# A nanobody against ribonuclease VapC

The target was ribonuclease VapC from an unclassified Nocardioides.

Target sequence: MKLYVDTSAVVKLIADEAESEALRDYLNGFDPGRIFSSELLVTEVRRAAMRNEIEQSLATEVLESISLFEMSSPLLQHAGLLPDPTLRGLDAIHLATALRHGAEVLVCYDSRLRTAAERQGLVTTAPA

Starting nanobody, numbered sequentially: EVQLVESGGGLVQAGGSLRLSCVASGITLFPGYQAWYRQPPGNERDWVATIRIIRTSYADSVKGRFTVSRDNAKNTLYLQMNSLEPEDTATYYCWDKHHDIWGQGTLVTVSS

All structures were computed rather than measured, and every statement about binding is a prediction drawn from a modelled interface.

## CDR2 and the target's Arg24 and Glu61

Round 1 made I54K and T56Q in CDR2, and the predicted effect was strongly negative. Ile54 had rested against the target's Leu13 and Leu27, while Thr56 had hydrogen-bonded to the target's Asn28. The variant could not be placed with confidence. Burying a charged lysine among leucines was a plausible cost, though the edits were not tested separately.

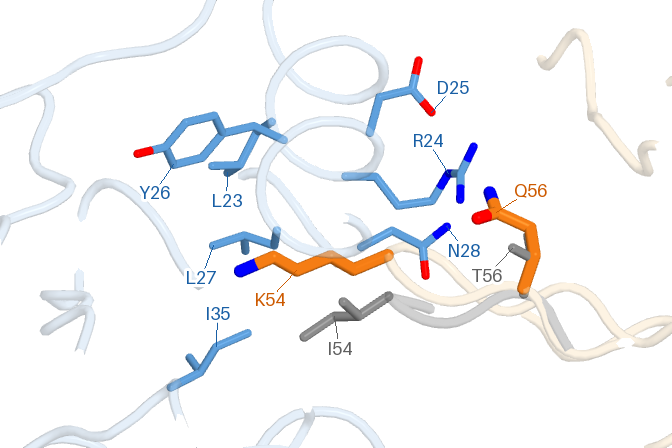
I54K and T56Q laid onto the earlier pose near the target's Arg24, Leu27 and Asn28, with old side chains gray, new ones orange and target residues blue. Only one of the repeated predictions is pictured each time, with dashes for its possible hydrogen bonds; the text counts only contacts that most of the models share.

Round 2 paired I54Y with R55H and scored below the parent sequence. Tyr54 reached the target's Ile35 and Ser65 but left Leu13, and His55 lacked the arginine's hydrogen bond to the backbone of the target's Phe30. The nanobody's Arg52 also lost its salt bridge to the target's Glu61, suggesting that the loop had shifted.

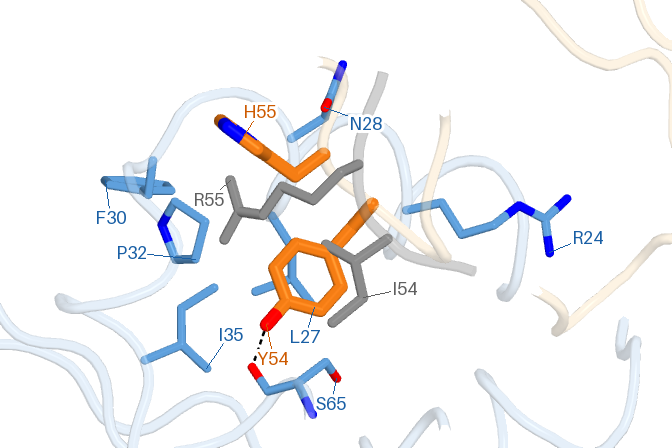
I54Y and R55H with the target's Leu27, Asn28, Pro32, Ile35 and Ser65.

With R52I alone in round 3, computed binding went down. The salt bridge to the target's Glu61 disappeared, and isoleucine only grazed the target's Arg24. A charged contact had apparently been given up for little in return.

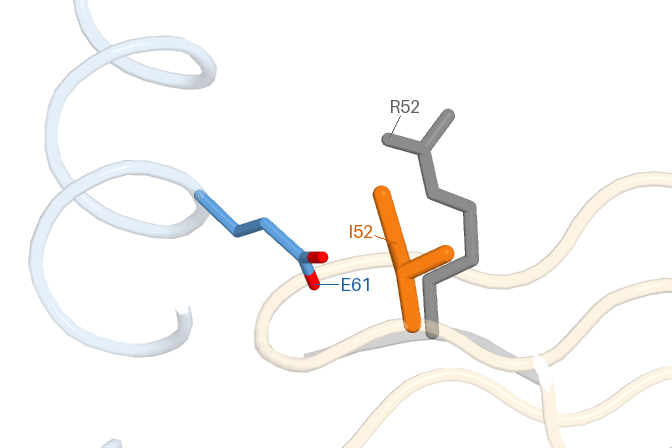
R52I and the target's Glu61.

Round 4 combined Y33T in CDR1 with R52E, and the calculation favored the pair. The salt bridge was again lost, but Thr33 hydrogen-bonded to the target's Glu61, which tyrosine had hardly reached. The backbones of nanobody residues 52, 53 and 55 gained hydrogen bonds to the target's Arg24. Both edits entered the parent sequence, their separate contributions unknown.

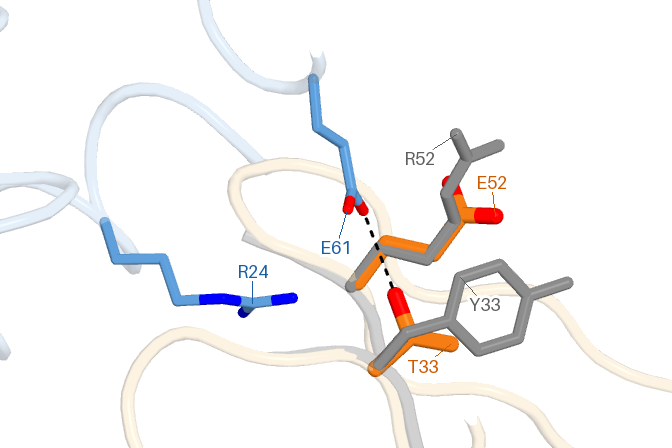
Y33T and R52E with the target's Arg24 and Glu61.

## Where CDR1 and CDR2 met the target's helices

In round 5, F30H with E52T scored far below the parent sequence. The nanobody's Phe30 had covered the target's Leu13 through Asp16 and Ser20; histidine hydrogen-bonded to the backbone there but packed only against Asp16. Thr52 held no lasting contact. Either the lost nonpolar cover or the lost bond to the target's Arg24 could have been responsible.

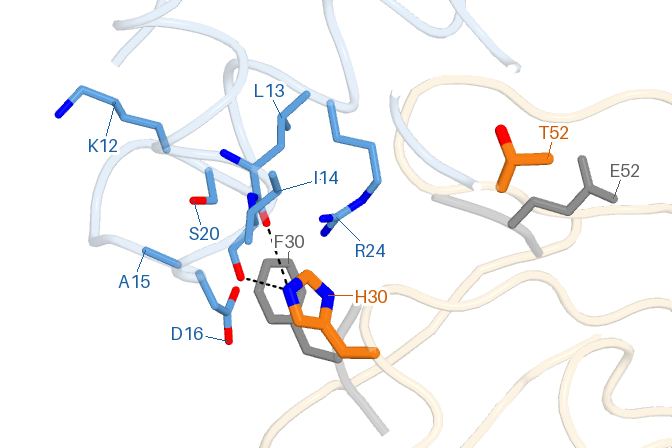
F30H and E52T with the target's Leu13 through Asp16, Ser20 and Arg24.

Round 6 introduced G32R and I51M, with a positive predicted effect. Glycine had scarcely met the target's Leu58, whereas Arg32 lay against it and formed a salt bridge with the target's Glu55. Arginine suited this spot, offering a nonpolar stem and a charged tip. Met51 touched the target's Arg24 just as isoleucine had, so Arg32 seemed the likelier contributor, though it was not tested alone. Both edits were carried forward.

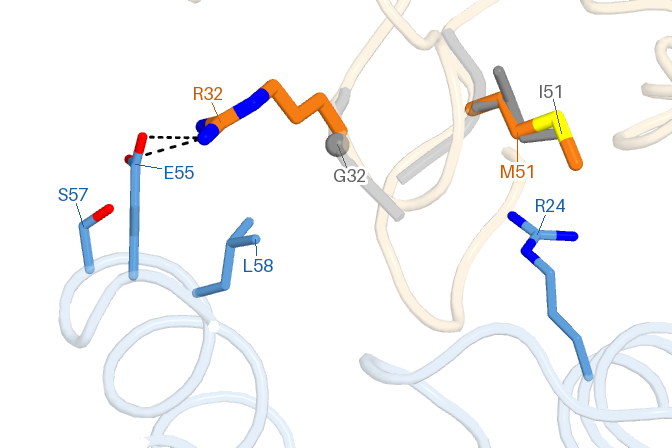
G32R and I51M with the target's Arg24, Glu55, Ser57 and Leu58.

Round 7 tried I54Y by itself, and it was predicted to be harmful. Tyrosine kept the target's Leu13 and Leu27 and added Ile35 and Ser65, but the backbone hydrogen bond from position 54 to the target's Arg24 vanished. The nanobody's Phe30 also lost some packing. The larger ring probably displaced the loops, costing more than its new contacts were worth.

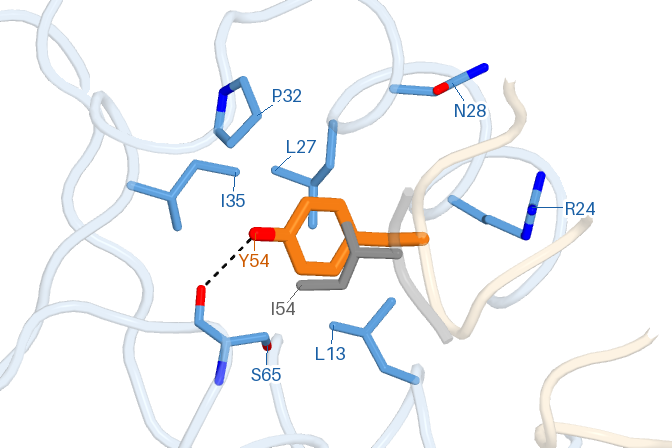
I54Y among the target's Leu13, Arg24, Leu27, Ile35 and Ser65.

T33I and I53V, in round 8, were disfavored by the calculation. Ile33 had no hydroxyl to offer the target's Glu61, and the shorter Val53 kept the target's Val62 but no longer packed against Glu61. Both edits thus withdrew from the same glutamate, and either could have mattered.

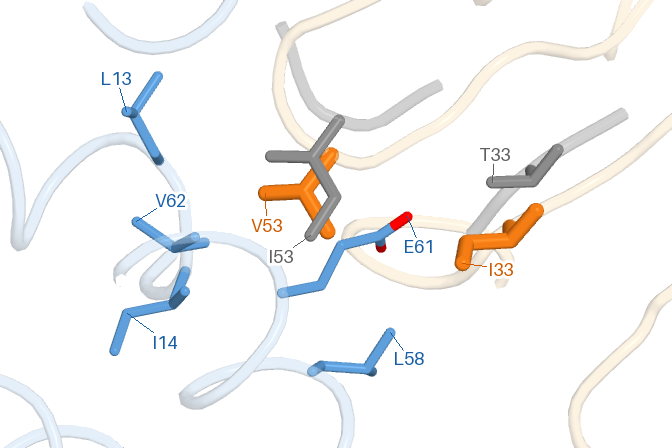
T33I and I53V with the target's Leu58, Glu61 and Val62.

Round 9 made P31T in CDR1, and computed binding fell steeply. Threonine touched the target's Ile14 and Leu58 just as proline had, so the local contacts did not explain the drop. Elsewhere, the nanobody's Phe30 left the target's Leu13, and its Ile54 lost the bond to Arg24. Proline's rigid ring may have been holding CDR1 in shape.

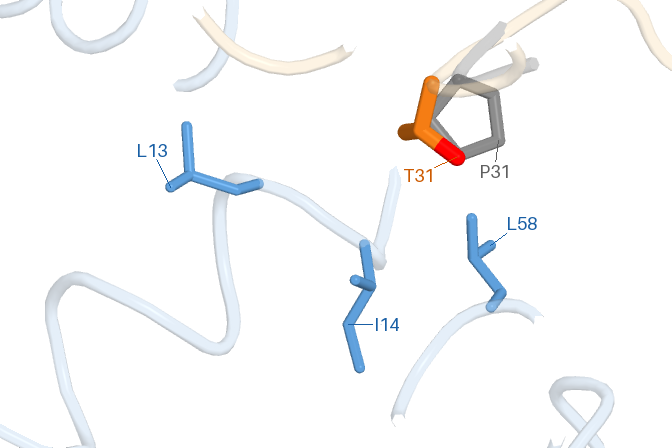
P31T with the target's Leu13, Ile14 and Leu58.

## The CDR2 backbone along the target's Arg24

E52W, in round 10, was strongly disfavored. Tryptophan kept the backbone hydrogen bond to the target's Arg24 and added no contact of its own. The nanobody's Ile54 lost its bond to Arg24, and its Arg55 lost one to the backbone of the target's Asn28, hinting at a less well seated loop.

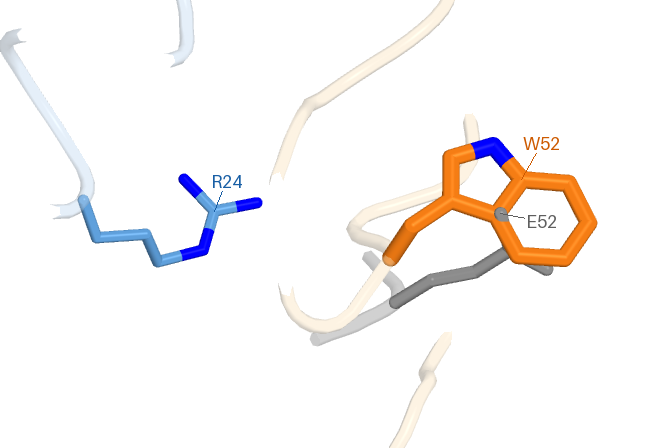
E52W beside the target's Arg24.

Round 11 combined M51N and I53E, and the predicted effect was severely negative. No reliable pose emerged. Met51 had leaned on the target's Arg24, and Ile53 on its Glu61 and Val62. A carboxylate at 53 would probably have been repelled by Glu61, although the asparagine could have shared the blame.

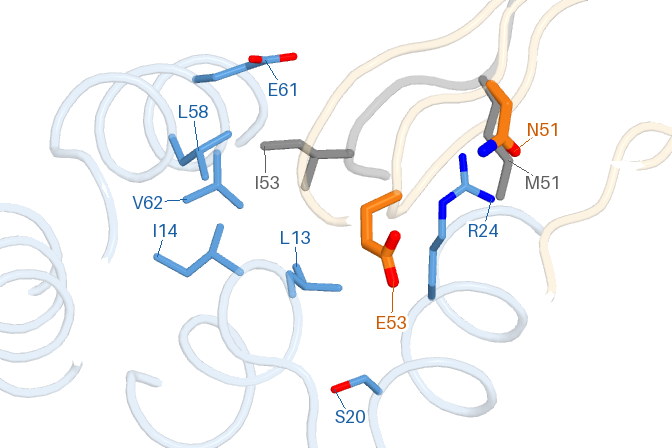
M51N and I53E laid onto the earlier pose near the target's Arg24, Glu61 and Val62.

In round 12, E52L also sent computed binding sharply down. Leucine kept its own backbone bond to the target's Arg24, yet the same neighboring hydrogen bonds broke as with tryptophan, so exceptional bulk was not needed to disturb the loop. Glutamate's charge may have complemented Arg24, although no salt bridge was modelled between them.

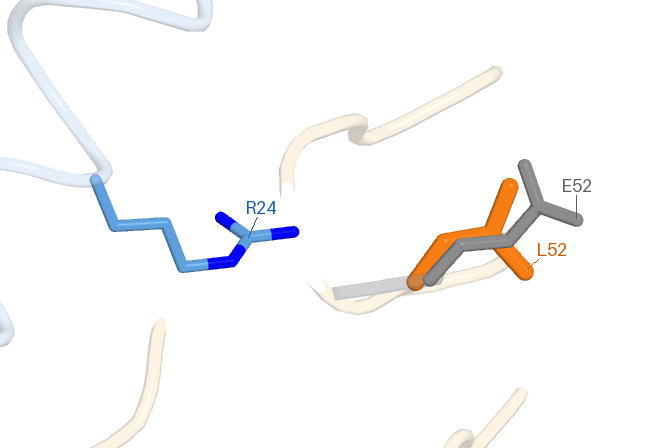
E52L beside the target's Arg24.

## Aromatic side chains around the interface

Round 13 made R55W, which was predicted to be helpful. Tryptophan retained the hydrogen bonds to the target's Arg24 and Phe30 backbone, along with the contact with Pro32. It gave up the bond to the target's Asn28 backbone but spread across Asn28, Ile35 and Ser65. The indole probably suited this partly nonpolar surface because it could cover it while still donating a hydrogen bond. The edit joined the parent sequence.

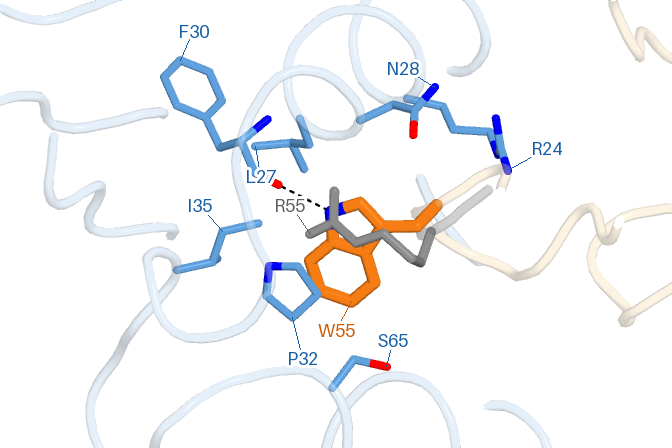
R55W with the target's Arg24, Asn28, Phe30, Pro32, Ile35 and Ser65.

F30W, in round 14, left computed binding about level. Tryptophan covered the target's Ile14, Ala15 and Asp16 as phenylalanine had, and additionally reached Leu13. Either ring seemed adequate, and the parent sequence kept Phe30.

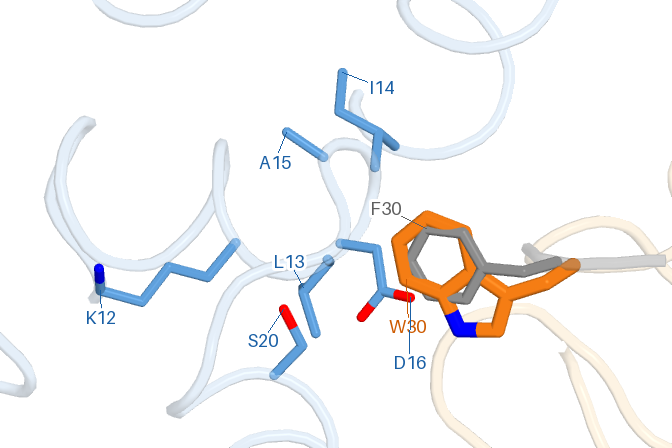
F30W against the target's Leu13 through Asp16.

Round 15 tested M51Y, which was predicted to be harmless but no better. Like isoleucine and methionine before it, tyrosine lay against the target's Arg24, suggesting room for varied large side chains. Met51 stayed.

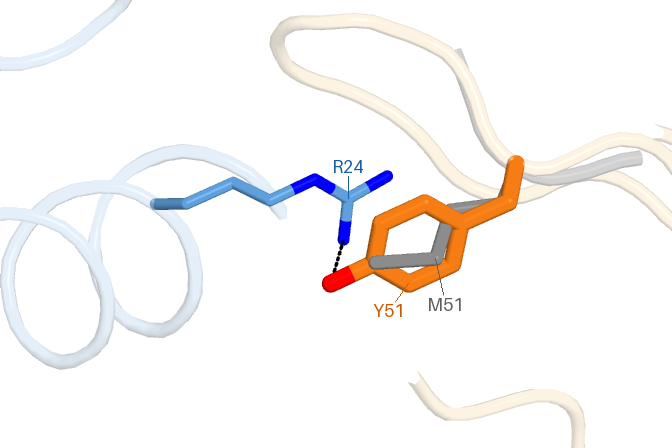
M51Y beside the target's Arg24.

Round 16 joined F30W to I53L and scored below the parent sequence. Leu53 kept isoleucine's contacts and added the target's Leu13, while the nanobody's Pro31 lost the target's Ile14. Since F30W alone had been neutral, the cost probably came from leucine's different branching, or from crowding between the two new residues at Leu13.

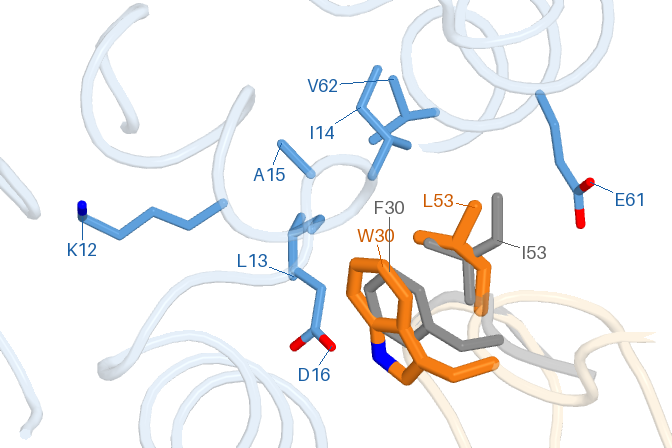
F30W and I53L with the target's Leu13, Ile14, Glu61 and Val62.

## What the target favored

The best design came from round 13 and carried G32R, Y33T, I51M, R52E and R55W. Its interface was modelled with confidence, and its predicted binding was far above that of the start.

Final sequence: EVQLVESGGGLVQAGGSLRLSCVASGITLFPRTQAWYRQPPGNERDWVATMEIIWTSYADSVKGRFTVSRDNAKNTLYLQMNSLEPEDTATYYCWDKHHDIWGQGTLVTVSS

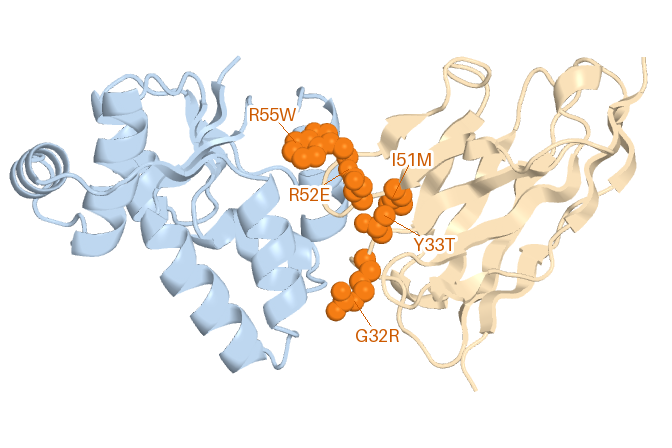
The final complex, with the target pale blue, the nanobody pale orange and the side chains that differ from the start as orange spheres.

In CDR1, the predictions favored phenylalanine or tryptophan at 30 over the target's Ile14 through Asp16, and proline at 31. Arginine at 32 and threonine at 33, each introduced alongside another edit, supplied partners for the target's Glu55 and Glu61.

In CDR2, they favored a backbone hydrogen-bonded to the target's Arg24 from positions 52 through 55, with methionine or tyrosine at 51 and glutamate at 52. Isoleucines at 53 and 54 suited the target's Val62, Leu13 and Leu27, tryptophan at 55 covered its Pro32 and Ile35, and Thr56 bonded to its Arg24 and Asn28.

The predictions argued against threonine at 31, nonpolar residues at 52, tyrosine at 54 and, on the evidence of paired edits, charges at 53 or 54. Extra contact was no guarantee of better computed binding, particularly when it cost a backbone hydrogen bond to the target's Arg24.